# Editing a nanobody against a Microbacterium PqqD family protein

Our target is a PqqD family protein from Microbacterium, or possibly one domain of it: MTTDPPVRGREPRWRVDEHVAWTESEGRVVVLPLTAPDSPPMALAGSAGVIWSLLVEHGPVGEDDLVTMISEEFELDAQQVQTDVVSLLTELRSRRAASCD

Our starting binder is a nanobody of 116 residues: EVQLVESGGGLVQPGRSLTLSCAASGFTVALVPMGWYRQAPGKQRELVAAIDLDGTNYADSVKGRFTISRDNAKNSIYLQMNSLRPEDTALYYCAADKYFDGGLYWGQGTQVTVSS

Here is the predicted structure of the unmutated complex.
């Protein structure tokens, strides 16, 4: 068994960004990245709210693990889900709500 | 790219039924809040039925008569419309709330006309 130092070549590990406020309101998650003062709050609906909660609970977490959790919870094909998960994570990062290593 | 394609509209007599279909591409329907809206001539577009991860919601005027459903294998949602009335006459649109920004993606609409 080989234990290396943290390996940058491994799958990206996602987490909620360091400077983000969020709350639950009316059954959805509302997220406000604090580093973008002109950006409106984001209301996360559907699977976006679920993925946010998984990031809060399990982050840092791999992309494949998120896909597995979503596909198992909703009984969906993992290949079909992967595109949606990647798209959502990328958007969260571009809005400074999530980051990856 | 996101595309929503409605079908199944037509001319029907009062009291009859129709099924509308909405085939989606560019996203997984099971993961996105979706719905059916309708717009009668001279009126504002209104929500008819919505479906998300946890359930369904209906406008009061259609409750008990219309049923929204989802088929994940076909990446589609449906609207089963029973006991149709002349006031259900409208252009019916499929819509999706893809994650952020509060905006809806819309299909082109399918016409439903309920007349004798």
């Amino acid at each position: 068994m080989t234990t290396d130092p943290p390996v940058r070549g491994r799958e990206p590990r996602w987490r909620v960004d360091e400077h983000v406020a969020w709350t639950e309101s009316e059954g959805r998650v509302v997220v406000l990245p604090l580093t973008a003062p002109d950006s409106p709050p984001m209301a996360l609906a559907g699977s976006a709210g679920v993925i946010w909660s998984l990031l809060v609970e399990h982050g840092p977490v791999g992309e494949d693990d998120l896909v597995t959790m979503i596909s198992e919870e909703f009984e969906l094909d993992a290949q079909q889900v992967q595109t949606d998960v990647v798209s959502l994570l990328t958007e969260l990062r571009s809005r400074r709500a999530a980051s990856c290593d | 790219e996101v595309q929503l394609v409605e079908s199944g509209g037509g001319l029907v007599q009062p009291g009859r039924s129709l099924t509308l279909s909405c085939a989606a591409s560019g996203f997984t329907v099971a993961l996105v809040p979706m719905g059916w809206y309708r717009q009668a001539p001279g009126k504002q577009r209104e929500l008819v039925a919505a479906i998300d991860l946890d359930g369904t919601n209906y406008a009061d005027s259609v409750k008990g008569r219309f049923t929204i459903s989802r088929d994940n294998a076909k990446n589609s949602i449906y609207l089963q419309m029973n006991s149709l009335r002349p006031e259900d006459t409208a252009l019916y649109y499929c819509a999706a709330d893809k994650y952020f920004d509060g905006g809806l993606y819309w299909g082109q609409g399918t016409q439903v006309t309920v007349s004798s």

Let's look at the site. The target offers a strand from M42 to L44, followed by a loop at A45 and G46. Its helices supply hydrophobic side chains, including F74, L88 and L92, alongside polar S47 and Q80 and charged D84, E91 and R95. Another loop adds L76.

The nanobody meets this surface with T28, A30, L31 and P33 in CDR1, L53 in CDR2, framework residue N72, and Y99 and F100 in CDR3. Numbering runs sequentially along each chain and follows no antibody scheme.

Every structure and every effect on binding here is computed, not measured. We compare each candidate with its parent, the best design so far.

## F100V

We begin in CDR3 with F100V, which ranks worse. The parent's phenylalanine lies against target L44, L88, E91, L92 and R95. Valine is also hydrophobic but probably reaches less of that patch. This candidate has no reliable pose, so we can only infer that, and we keep phenylalanine.

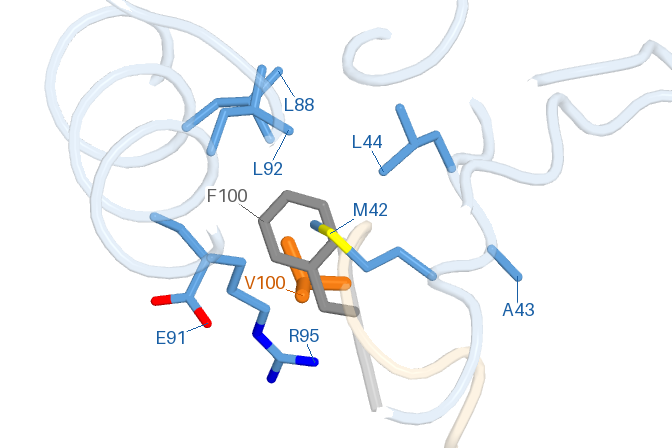
F100V near target L44, L88, E91, L92 and R95, with the old side chain in gray, the new one in orange and target residues in blue. Only one of the repeated predictions is pictured each time, with dashes for its possible hydrogen bonds; the text follows the consensus of the predictions, so the two can differ.

## L31D

With L31D in CDR1, predicted affinity decreases sharply. The leucine touches target S47, F74, L76, V81 and D84, while its backbone hydrogen bonds to S47. Aspartate's contacts are uncertain, but a negative charge would plausibly be costly among hydrophobic residues and beside D84.

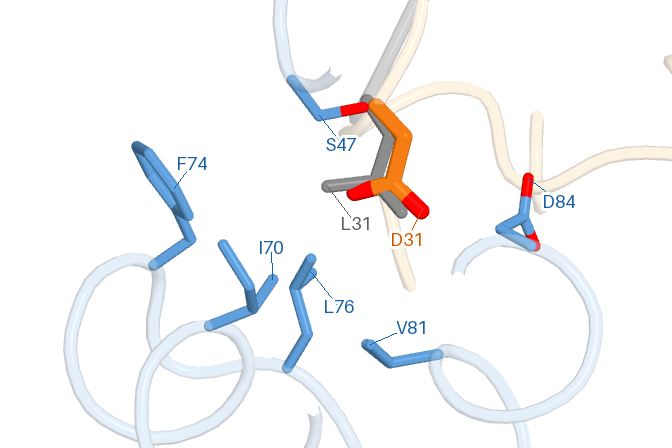
L31D laid onto the parent's pose, among target S47, F74, L76, V81 and D84.

## T28S

T28S, also in CDR1, ranks far worse. Threonine rests against target Q80, hydrogen bonds to its backbone, and bonds to D84 through both side chain and backbone. Serine keeps the hydroxyl, so the missing methyl group may matter for packing or for orienting those bonds. We have no dependable pose to confirm it.

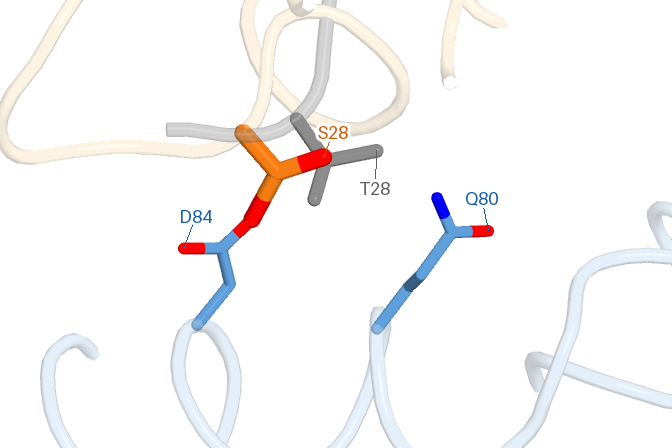
T28S beside target Q80 and D84.

## A30S

The CDR1 edit A30S is predicted to be very harmful. Alanine's methyl group sits against target L76. A hydroxyl may be poorly suited to that nonpolar contact, although serine cannot be placed with confidence and the size of the penalty remains unexplained.

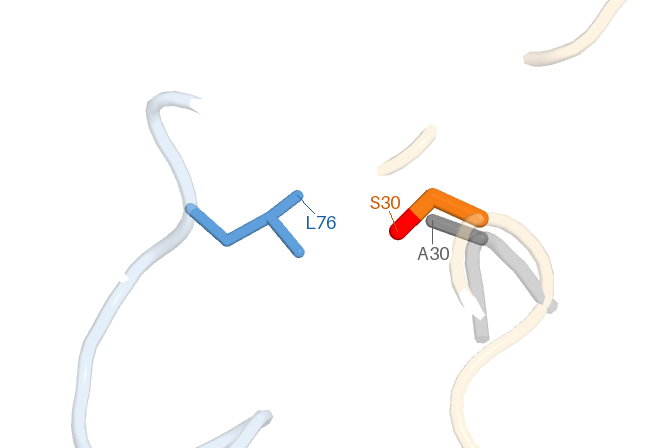
A30S next to target L76.

## F100R

Back in CDR3, F100R is predicted to destabilize the complex strongly. You might imagine arginine pairing with target E91, but no trustworthy pose emerges. The parent's ring also touches target leucines and R95, so burying a charge near a like charge is a plausible cost.

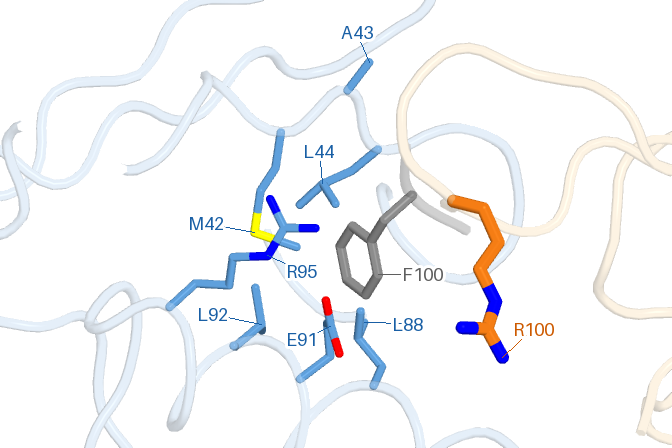
F100R with target L44, L88, E91, L92 and R95.

## L31F

L31F ranks worse than the parent. Phenylalanine preserves the hydrophobic character that suits target F74, L76 and V81. Its position is unresolved, but a larger, flat ring may fit poorly where leucine sits.

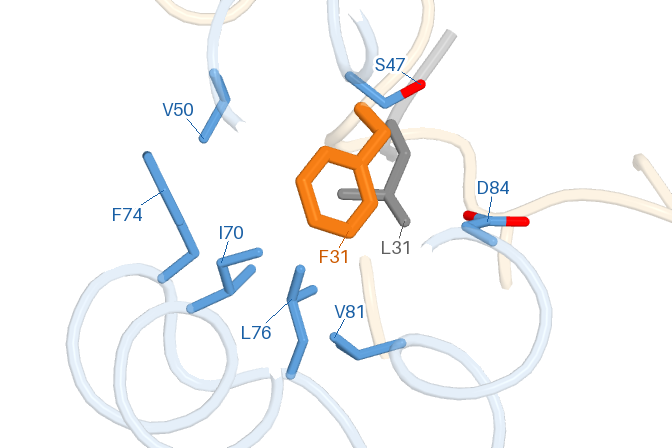
L31F among target S47, F74, L76, V81 and D84.

## L31S

For L31S, we see a large decrease in predicted affinity. Serine could in principle keep the backbone bonds to target S47, but it offers little to replace leucine against F74, L76 and V81. With the pose in doubt, lost hydrophobic packing is our best guess.

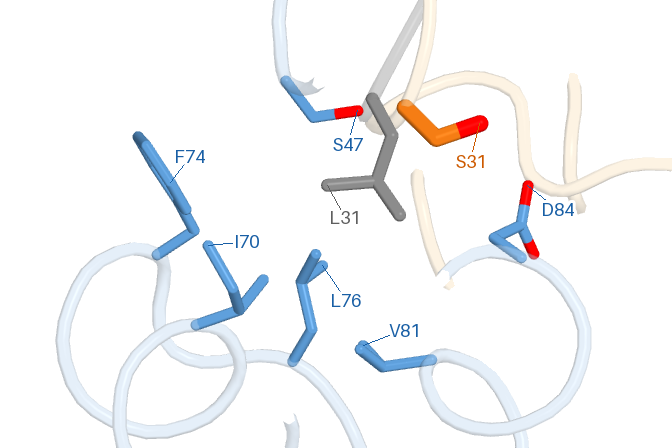
L31S overlaid on the parent's pose, with target S47, F74, L76 and V81.

## T28R

T28R is predicted to be harmful. Arginine could form a salt bridge with target D84, yet no reliable structure supports one. It gives up the compact hydroxyl-bearing side chain that engages target Q80 and D84. Taken with serine, this suggests that threonine's shape and hydrogen bonding both matter.

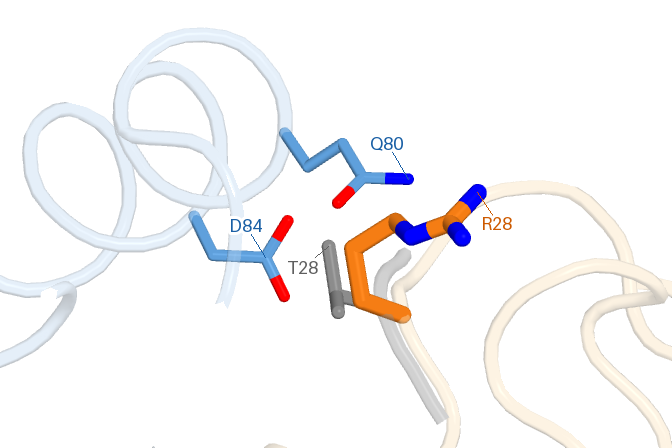
T28R near target Q80 and D84.

## F100E

F100E ranks far below the parent. Glutamate might complement target R95, but its contacts cannot be assigned. Since both charges fare badly here, the likely reading is that target L44, L88 and L92 favor a nonpolar partner.

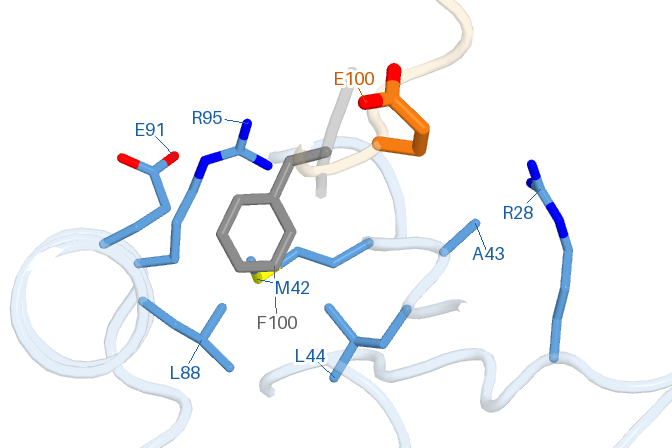
F100E with target L44, L88, E91 and R95.

## L31V

Predicted affinity decreases steeply with L31V. Valine is a carbon shorter than leucine and branches closer to the backbone. It may fall short of target F74 and L76 or crowd the backbone bonds to S47; the pose is too uncertain to tell.

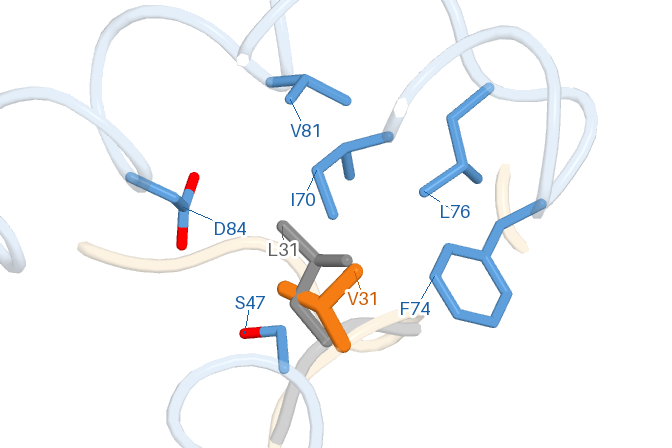
L31V placed on the parent's pose, near target S47, F74, L76 and V81.

## F100I

F100I is predicted to be harmless, ranking about level with the parent. Isoleucine keeps target L44, L88 and E91, loses L92 and R95, and picks up M42. Elsewhere, binder T28 loses its bond to the target Q80 backbone, and binder L31 loses contact with target V81. An aliphatic side chain can apparently serve here, but without a gain we keep phenylalanine.

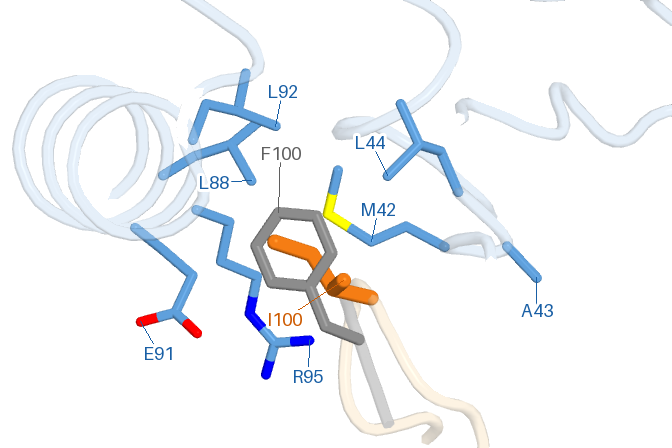
F100I with target M42, L44, L88, E91, L92 and R95.

## L31W

L31W is predicted to destabilize the complex. Tryptophan's placement is unclear, and it may be too bulky for leucine's space between target S47, F74 and V81. Like phenylalanine, it costs less than the small replacements, perhaps because it still offers ample hydrophobic surface.

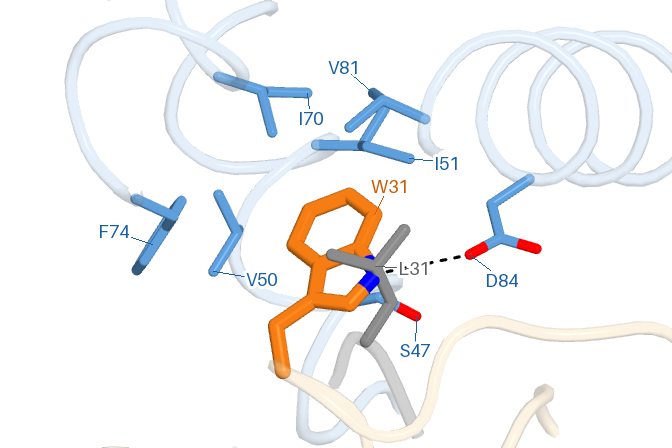
L31W among target S47, V50, I70, F74, V81 and D84.

## L31I

L31I ranks worse, so the starting design remains the parent. Isoleucine matches leucine in size and differs in where it branches. We cannot assign its contacts, but the result suggests that the pocket around target S47, F74 and V81 is sensitive to shape.

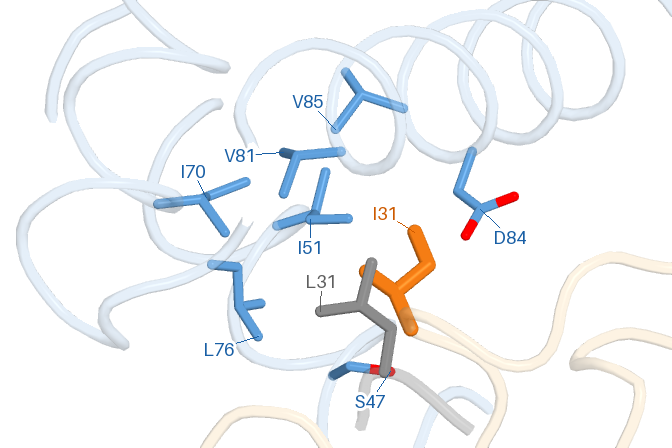
L31I with target S47, I70, L76, V81 and D84.

## G103D

G103D, in CDR3, ranks better and becomes the parent. Neither glycine nor aspartate makes a lasting contact with the target, but the neighbors change. Binder D101 gains a backbone-to-backbone hydrogen bond with target A43. Binder Y99 gains contact with target S87, while losing A48 and its bond to the D84 side chain. Binder F100 loses target L88.

Replacing a flexible glycine may favor a loop shape that lies along the target's strand. That is an inference, since no direct contact explains the gain.

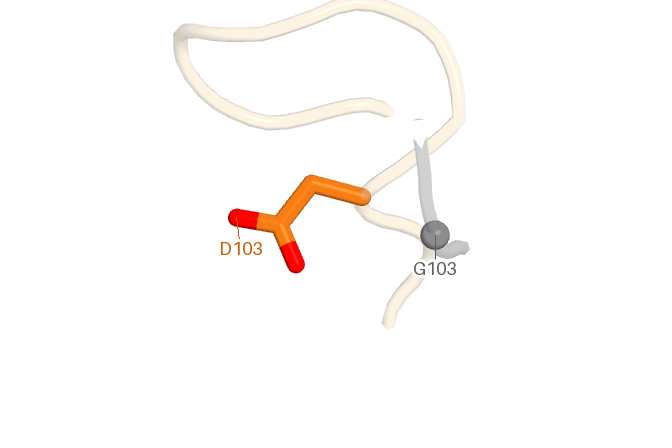
G103D, with no target residue close enough to be drawn.

## Y99L

With Y99L added in CDR3, predicted affinity increases, and we carry both edits forward. In the parent, tyrosine touches target S87 and L88 and hydrogen bonds to the backbone of D84. Leucine gives up that bond, nestles against target A45 and L88, and keeps the backbone-to-backbone bond with A45.

Next door, the backbone bond to target A43 passes from binder D101, which stops touching A43, to binder F100. That phenylalanine also gains target A48 and regains L88, while losing M42. The smaller leucine may let it settle more closely into the hydrophobic patch.

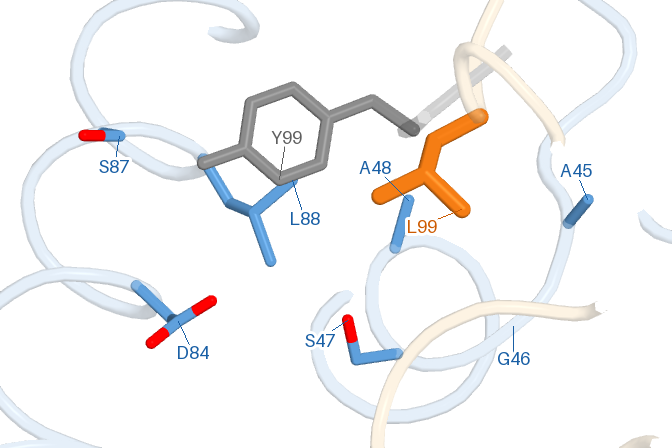
Y99L near target A45, A48, D84, S87 and L88.

## F100V on the Y99L/G103D parent

On this parent, F100V leaves predicted affinity about unchanged, and we retain phenylalanine. Valine keeps target L44 and E91 but loses A48, L88, L92, R95 and the backbone bond to A43. The contacts don't explain why this costs so little. The same edit ranks worse on the starting design, so perhaps the edited CDR3 depends less on a long side chain here.

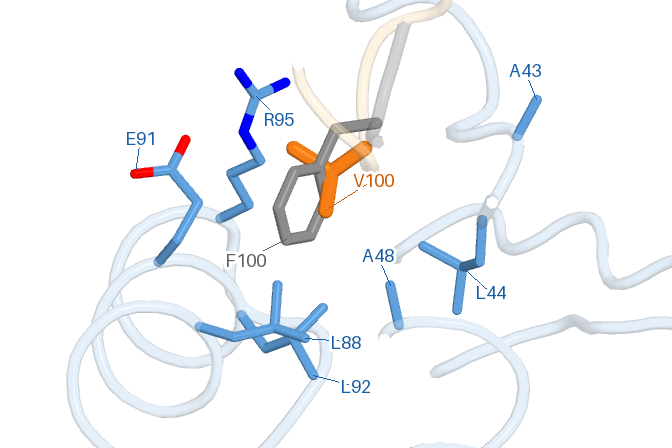
F100V on the Y99L/G103D parent, with target A43, L44, A48, L88, E91, L92 and R95.

## Y99L/G103D and what the target wants

Our best design is Y99L/G103D, which ranks far better than the start and has a moderately confident predicted interface: EVQLVESGGGLVQPGRSLTLSCAASGFTVALVPMGWYRQAPGKQRELVAAIDLDGTNYADSVKGRFTISRDNAKNSIYLQMNSLRPEDTALYYCAADKLFDGDLYWGQGTQVTVSS

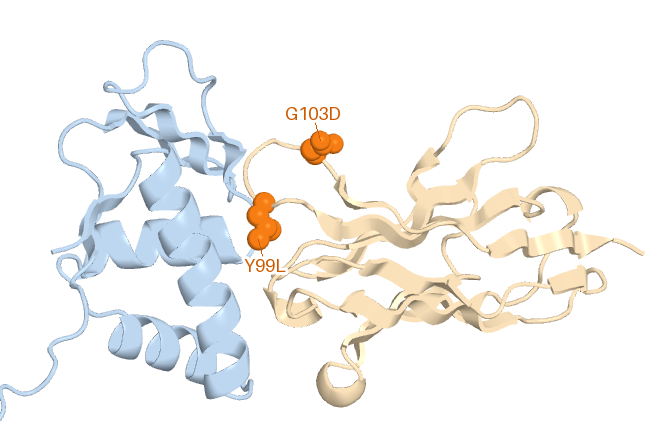
The whole final complex, with the target in pale blue, the binder in pale orange and the Y99L/G103D side chains as orange spheres.

So what do the predictions favor? In CDR1, they favor a precise fit: threonine at 28 to hydrogen bond with target D84, alanine at 30 against target L76, and leucine at 31 against target F74, its backbone bonded to S47. Even conservative replacements there rank worse on the starting design. Binder P33, L53 and N72 add contacts but remain untested.

In CDR3, they favor hydrophobic side chains on a backbone that pairs with target A43 and A45. Leucine suits binder position 99. Phenylalanine at 100 covers the target's leucine patch, with isoleucine comparable on the starting design and valine comparable only on the edited one. Aspartate at 103 seems to help indirectly, and binder D101 forms a salt bridge with target R95 in the final model.

The predictions argue against putting a charge at binder position 100, even with charged target residues nearby, and against changing the size, branching or polarity of binder L31.